The target is a phage protein with the sequence: MIELELKVEGKKKTFKQQDVSARAMRECIKFYEKAEKEELSDLDAIDAMIAIVADIFQDPAVTFDSILDGLSGNELVPVLQNVFEQMNDLGSDEKKQPSKKKK

The starting design is a 78-residue minibinder with the sequence: SFDEAVERMVRILRKHAPGNPHAERAIEILRTSRDPREAANRLMEFLKEVKRKGEPMSDKLTVIIQFDIAILGMMANQ

This is the structural model for those sequences.
């Protein structure tokens, strides 16, 4: 499960997404191909993370603008990185594991 | 293929962070990992360690490494 907390109209709201759409993964790959061919600024990289996070949640309340408005300036990058960490944890935990012992 | 993905990741790291010690550590992890799951897990742990130690890393380099992890995780799930 992937979670994102944003401040919406002065109230904290938590958004949840169970999986990552193929669209969001496609956008990750597209940015990566751009990075191979072009020069990138730090701003270019941050903007890409915002756009991809907005695509991950597939919730009309989670948009590029609402992410920017719902996080303070020093929260933005850490929160975005945490969303990607949660996404990456899904890959490491949810695949079948070779079992020496079940839990 | 994992080997092809590693070559692209190394090229991109060296393009955007030439000579950077954190980028060179990420490259070493990629080249010494046997499969995408191992590589993704080791890169995730590396980023956690950099953050724990308070070492500065540019936002661009951090994003590139996060995207490496995402792509490797996708490969490991297939």
């Amino acid at each position: 499960m992937i979670e994102l907390e944003l401040k919406v109209e002065g109230k904290k709201k938590t958004f949840k997404q169970q999986d990552v759409s193929a669209r969001a993964m496609r956008e990750c790959i597209k940015f990566y191909e751009k990075a191979e061919k072009e020069e990138l600024s730090d701003l270019d990289a941050i903007d890409a993370m915002i756009a991809i996070v907005a695509d991950i949640f597939q919730d009309p309340a989670v948009t590029f603008d609402s992410i920017l408005d719902g996080l303070s300036g020093n929260e933005l990058v850490p929160v975005l990185q945490n969303v990607f960490e949660q996404m990456n944890d899904l890959g490491s935990d949810e695949k079948k594991q070779p079992s020496k012992k079940k839990k | 293929s994992f080997d092809e993905a590693v070559e692209r990741m190394v090229r991109i790291l060296r393009k955007h962070a030439p000579g950077n010690p954190h980028a060179e550590r990420a490259i070493e992890i990629l080249r010494t990992s046997r499969d995408p799951r191992e590589a993704a897990n080791r890169l995730m742990e590396f980023l956690k360690e950099v953050k724990r130690k308070g070492e500065p890393m540019s936002d661009k380099l951090t994003v590139i490494i996060q995207f490496d992890i995402a792509i490797l995780g996708m490969m490991a799930n297939q």

All structures described here, and all gains, losses and neutral effects, are computed rather than measured.

The first round pairs the binder mutations Met44→His and Val63→Lys. Predicted binding by this variant falls far below that of the starting design, which remains the baseline. Met44 originally lies against target Asn88, and Val63 among target Phe31, Ala45 and Met49. The variant cannot be placed reliably on the target. Burying a lysine charge in that nonpolar patch is a likely cause, although the two mutations are not tested separately.

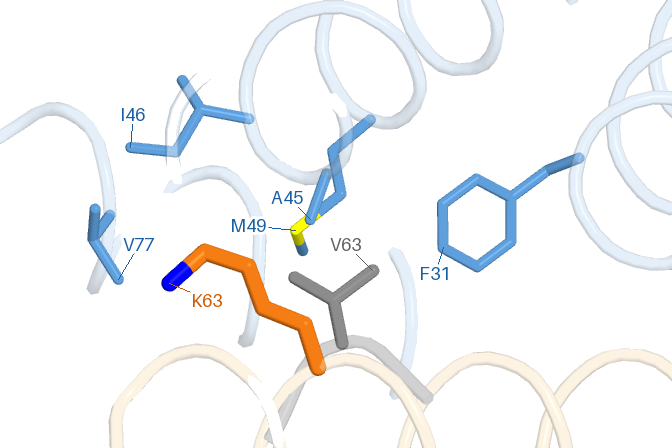
Val63→Lys, with the old side chain in gray, the new one in orange, and target Phe31, Ala45, Ile46, Met49 and Val77 in blue. Only one of the repeated predictions is pictured each time, with dashes for its possible hydrogen bonds; the discussion ignores those that don't recur across predictions.

In round 2, the binder carrying Ile71→Lys shows essentially no change from the baseline in predicted affinity, and the mutation is not kept. Both side chains rest against target Tyr32, so the hydrocarbon stem of lysine may stand in for isoleucine.

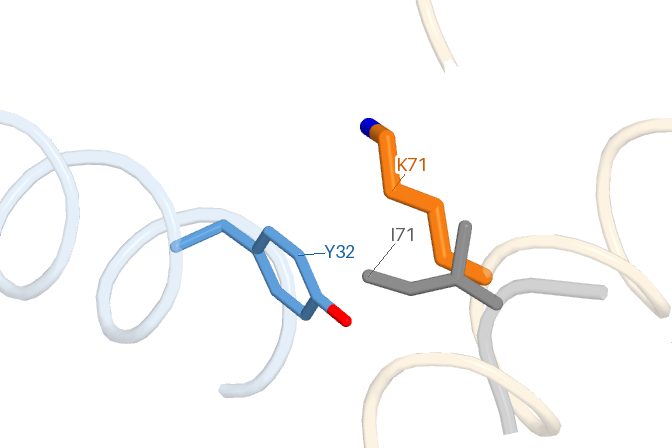
Ile71→Lys beside target Tyr32.

For Arg11→His in round 3, the prediction is no appreciable change in binding, and the baseline stays. A salt bridge to target Glu36 shrinks to a glancing contact, and binder Lys15 also stops leaning on that glutamate. The bridge appears to contribute little.

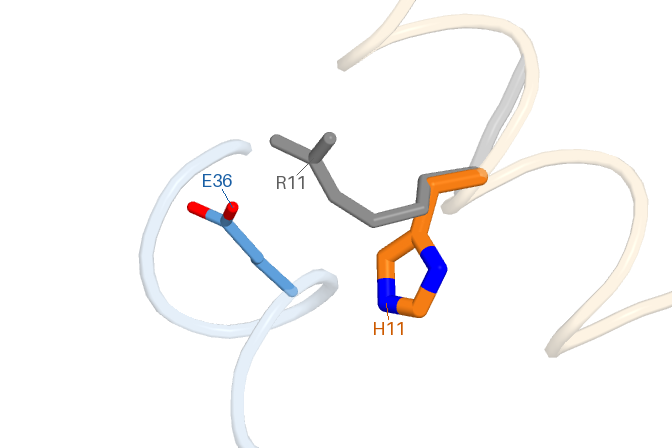
Arg11→His beside target Glu36.

Round 4 combines Asp59→Val and Val63→Phe in the binder's fourth helix. Predicted binding surpasses that of the baseline, and both mutations are carried forward. Val59 meets the same target residues as the aspartate did (Asp42, Ile46 and Val77), but without placing a negative charge beside an acid and nonpolar side chains. Phe63 retains target Ala45 and Met49 and exchanges Phe31 for Ile46 and Gln81, while binder Gln66 gains a hydrogen bond to the target's Gln81 backbone. Relief of repulsion, fuller hydrophobic packing or both could account for the gain.

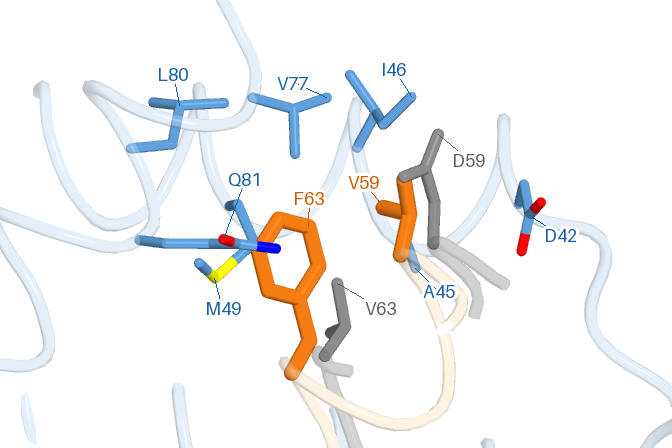
Asp59→Val and Val63→Phe with target Asp42, Ala45, Ile46, Met49, Val77 and Gln81.

Compared with this new baseline, the binder carrying Val59→Leu in round 5 shows a loss of predicted affinity, so valine stays. Leucine still meets target Ile46 and Val77 but loses Asp42, and the hydrogen bond from binder Gln66 to target Gln81 disappears. The longer side chain may disturb how the helix sits.

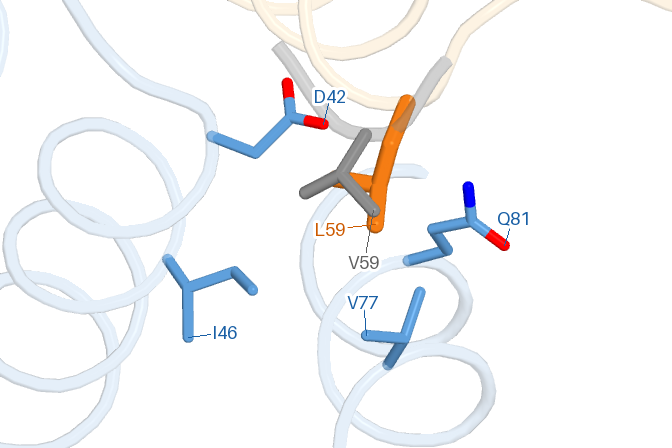
Val59→Leu with target Asp42, Ile46, Val77 and Gln81.

The prediction for Ile12→Tyr with Lys60→Arg, in round 6, is a large loss of binding, and neither is kept. In the baseline, Ile12 lies against target Tyr32 and Glu36, while Lys60 contacts target Leu40, hydrogen-bonds to its backbone and makes a backbone hydrogen bond with target Asp42. The variant yields no dependable model of the complex. Either bulkier side chain could crowd its site, but the cause is unresolved.

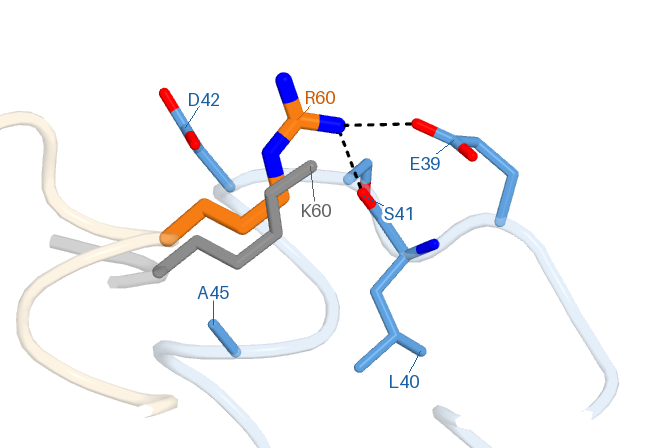
Lys60→Arg with target Glu39, Leu40, Ser41, Asp42 and Ala45.

In round 7, modelled binding by the His16→Asn variant trails that of the baseline, which is retained. His16, in the first helix, hydrogen-bonds to the backbone of target Ala35 and fits against Ala35, Glu39 and Leu40, where a target helix runs into a loop. Asparagine keeps that bond and adds one to the Leu40 backbone, but gives up the packing. The salt bridge from binder Lys15 to target Glu39 is among the other losses. Extra hydrogen bonding apparently does not replace the fit of the ring.

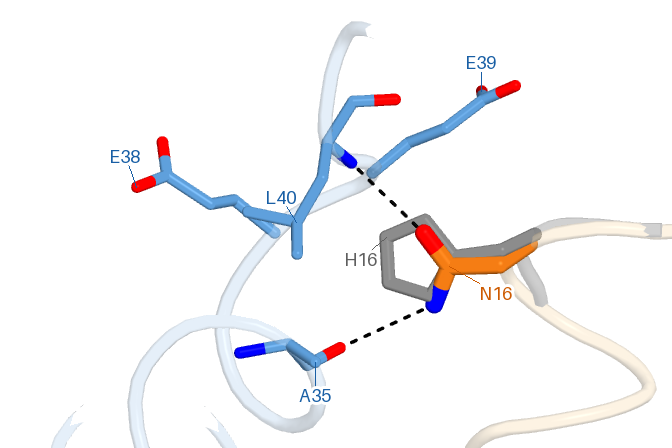
His16→Asn with target Ala35, Glu38, Glu39 and Leu40.

Relative to the baseline, the binder carrying Lys60→His in round 8 loses predicted affinity and is set aside. Histidine hydrogen-bonds to target Asp42 but lets go of target Leu40, and binder Phe63 shifts from target Ile46 and Gln81 to Phe84. The reach and flexibility of lysine seem suited to holding this target loop.

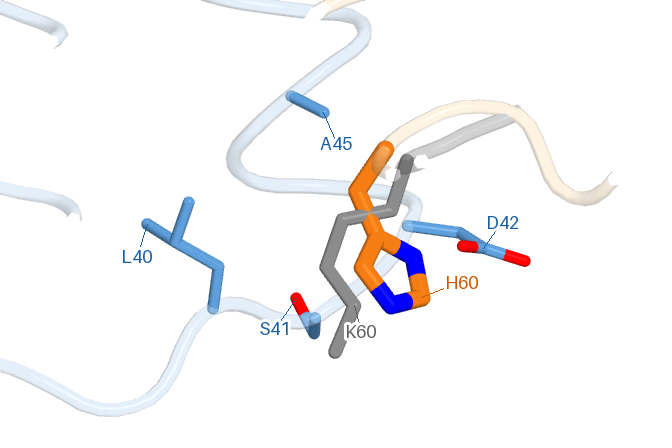
Lys60→His with target Leu40, Ser41, Asp42 and Ala45.

For Phe67→Tyr in round 9, the computed result is a loss of binding, and the baseline stands. Phe67 projects from the fourth helix into a pocket formed by target Phe31, Tyr32, Met49, Ile52 and Phe84. Tyrosine occupies much the same site, trading target Met49 for Cys28. Its hydroxyl adds length and polarity, which probably suit this largely nonpolar pocket poorly.

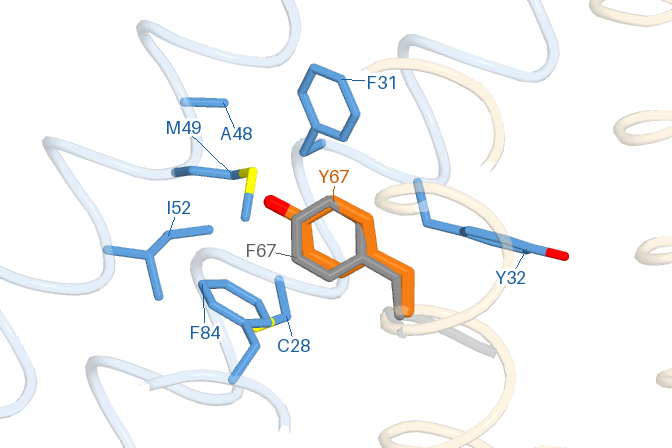
Phe67→Tyr with target Cys28, Phe31, Tyr32, Met49, Ile52 and Phe84.

Round 10 introduces Met9→Trp and Arg11→Ala in the first helix. Predicted binding resembles that of the baseline, and neither is adopted. Tryptophan contacts target Tyr32 as methionine did, while alanine gives up the salt bridge to target Glu36. As in round 3, that bridge looks dispensable.

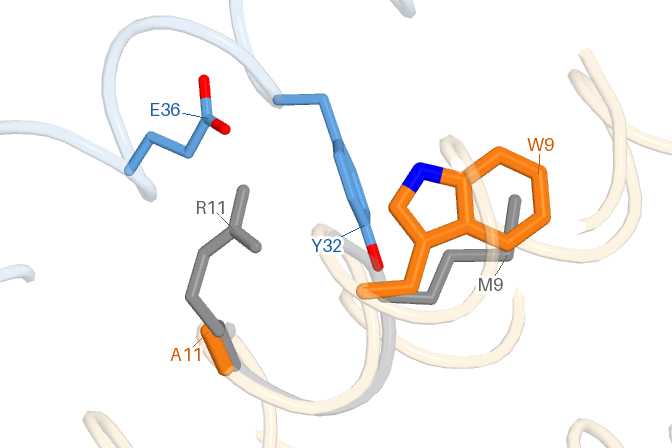
Met9→Trp and Arg11→Ala with target Tyr32 and Glu36.

In round 11, the binder carrying Thr62→Ile and Asp68→Phe shows about the same predicted affinity as the baseline, which stays. Ile62 only grazes target Gln81, against which threonine rested. Phe68 remains against target Tyr32 but cannot make the aspartate's hydrogen bond to it, and binder Gln66 loses its bond to target Gln81. Added hydrophobic surface seems to bring no net benefit here.

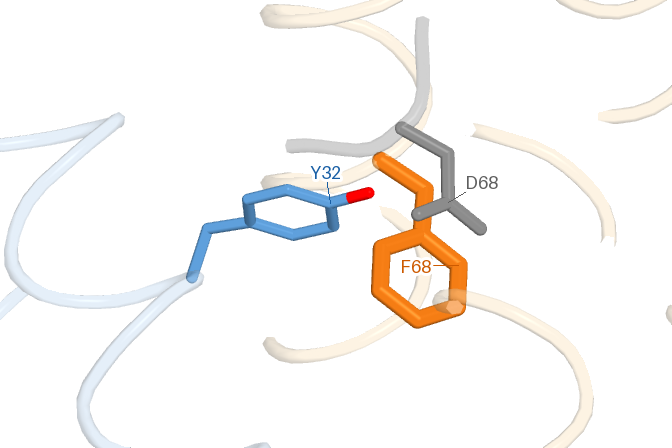
Asp68→Phe beside target Tyr32.

The prediction for Ile12→Gln with Phe67→Trp, in round 12, is weaker binding, and both are dropped. Glutamine keeps the isoleucine's neighbours, adds target Ala35 and hydrogen-bonds to the backbone of target Tyr32, while binder Lys15 loses its salt bridge to target Glu39. Tryptophan loses target Tyr32 and Ile52 and reaches Leu40 instead. Its ring may be too large for the pocket, although the loss cannot be assigned to one mutation.

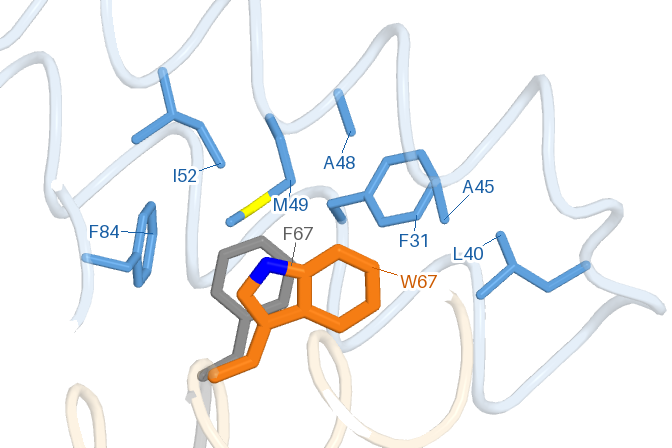
Phe67→Trp with target Phe31, Leu40, Met49, Ile52 and Phe84.

In round 13, predicted binding by the Gly73→Asn variant exceeds that of the baseline, and the mutation is carried forward. Glycine makes no lasting contact from this position in the fourth helix. Asparagine hydrogen-bonds to the backbone of target Asn88 and sits against target Gly91, plausibly securing this edge of the interface. Replacing a flexible glycine may also steady the helix.

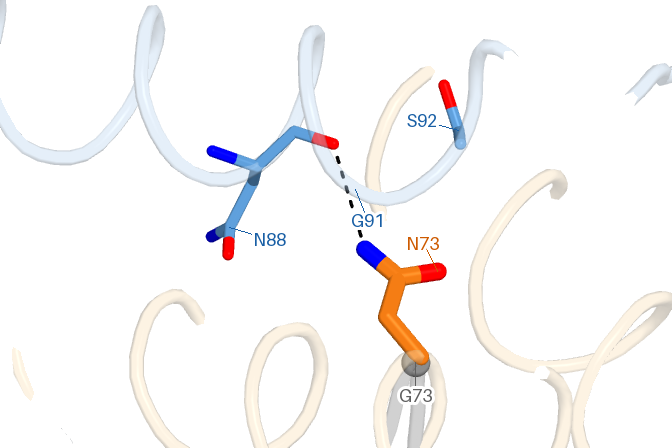
Gly73→Asn with target Asn88, Gly91 and Ser92.

Against the updated baseline, the binder carrying Arg34→Lys and Asp68→Phe in round 14 shows no real change in computed affinity and is not kept. Position 34 lies in a binder loop, where neither residue engages the target consistently. Phe68 again preserves contact with target Tyr32 without the hydrogen bond, suggesting that the bond is replaceable.

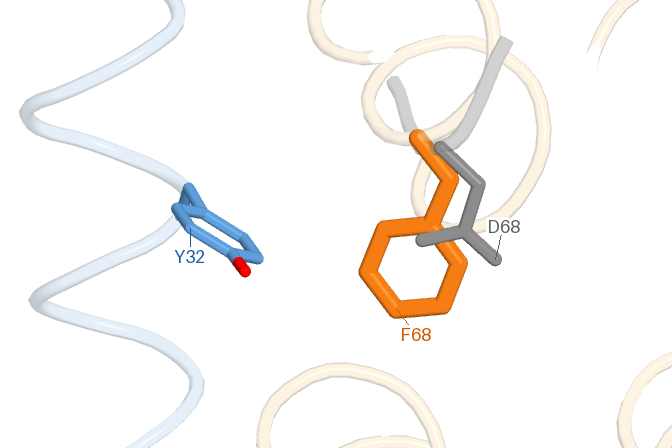
Asp68→Phe next to target Tyr32.

For Glu45→Phe in round 15, the predicted effect on binding is neutral, and the baseline stays. Neither side chain holds a contact with the target from this site in the third helix. Nearby, binder Met44 gains contact with target Asp89, while binder Arg37 loses a salt bridge to target Glu94.

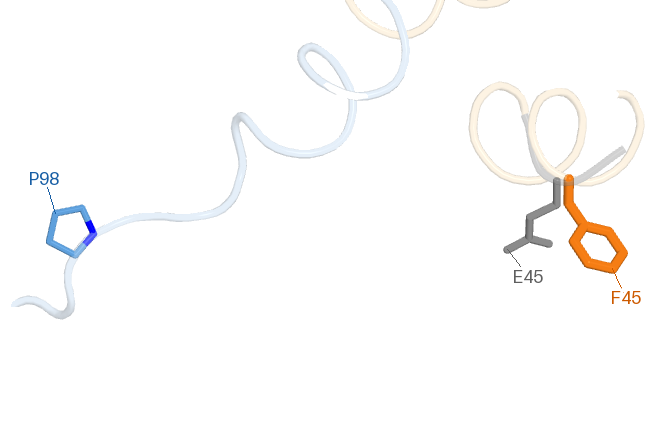
Glu45→Phe with target Pro98.

In round 16, modelled binding by the Arg42→Glu variant is similar to that of the baseline, so arginine is retained. This third-helix position has no persistent target partner before or after, which probably explains why reversing its charge matters little.

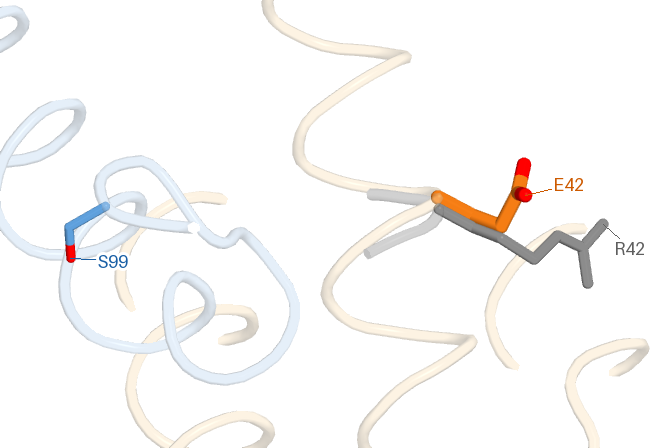
Arg42→Glu with target Ser99.

Compared with the baseline, the binder carrying Arg34→Leu in round 17 shows essentially unchanged predicted affinity and is not adopted. Like arginine and lysine, leucine forms no stable contact with the target from this loop.

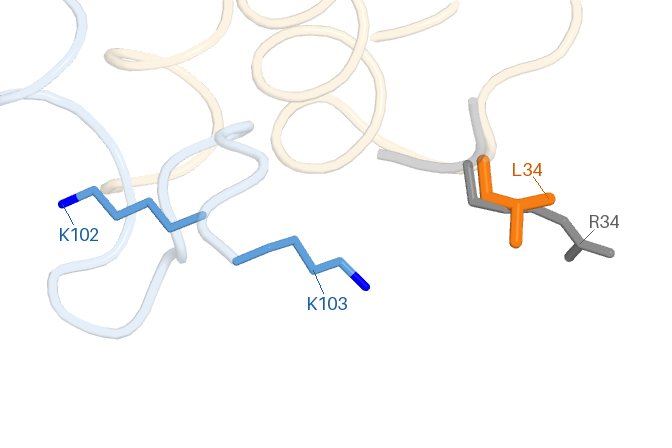
Arg34→Leu with target Lys102 and Lys103.

The prediction for Phe67→Arg in round 18 is a large loss of binding, and the baseline stands. Phenylalanine is here surrounded by target Cys28, Phe31, Tyr32, Ile52 and Phe84, whereas the arginine variant has no reliable bound arrangement. The cost of burying a charge in this hydrophobic pocket is the likely reason.

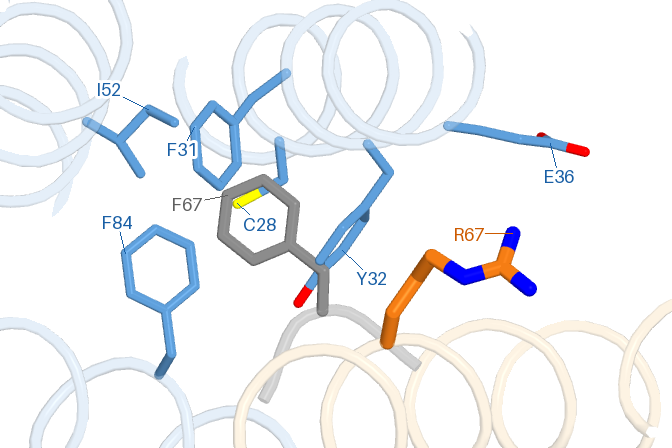
Phe67→Arg with target Cys28, Phe31, Tyr32, Glu36, Ile52 and Phe84.

In round 19, predicted binding by the Phe67→Leu variant far surpasses that of the baseline, and the mutation is kept. Leucine retains target Cys28, Phe31 and Tyr32 but no longer reaches Ile52 or Phe84. Elsewhere, binder His16 gains a hydrogen bond to the backbone of target Glu38, and binder Met44 and Lys60 come to rest against target Asp89 and Asp42, respectively. The reduced pocket contacts do not themselves explain the gain. A smaller nonpolar side chain may let the whole binder seat better, consistent with the losses in the tyrosine, tryptophan and arginine variants.

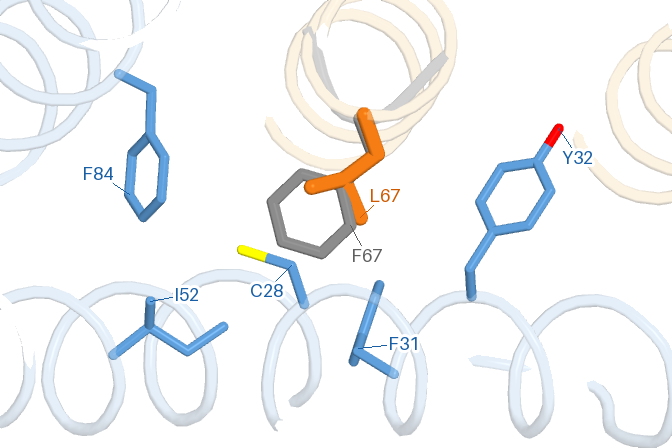
Phe67→Leu with target Cys28, Phe31, Tyr32, Ile52 and Phe84.

The best design of the series carries Asp59→Val, Val63→Phe, Phe67→Leu and Gly73→Asn. It is predicted to bind far better than the starting design, and its interface is modelled with confidence. Its sequence is: SFDEAVERMVRILRKHAPGNPHAERAIEILRTSRDPREAANRLMEFLKEVKRKGEPMSVKLTFIIQLDIAILNMMANQ

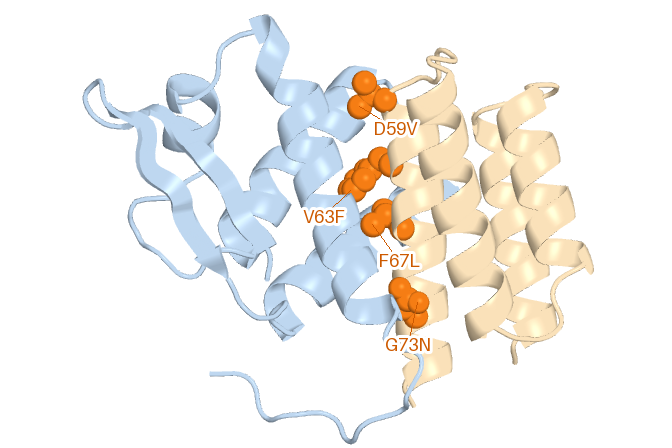
The whole final complex, with the target in pale blue, the binder in pale orange and the side chains that differ from the start as orange spheres.

Against this target, the predictions favor a fourth helix that presents nonpolar side chains of well-matched size. Leucine is the best of the residues tried at binder position 67, facing target Cys28, Phe31 and Tyr32. Val59 and Phe63 are favored as a pair, with valine beside target Ile46 and Val77 and phenylalanine ending up against target Phe31, Met49 and Phe84. Around this core, the predictions favor polar side chains that both pack and hydrogen-bond to the target backbone: binder His16 and Lys60 along the target stretch from Ala35 to Asp42, and binder Asn73 at target Asn88.

Binder positions 9, 11, 34, 42, 45, 62, 68 and 71 tolerate the substitutions tried, without predicted gain. The predictions disfavor charge or added polar bulk at 67, leucine at 59, asparagine at 16 and histidine at 60. On the less certain evidence of paired mutations, they also argue against lysine at 63, tryptophan at 67, arginine at 60, and tyrosine or glutamine in place of Ile12.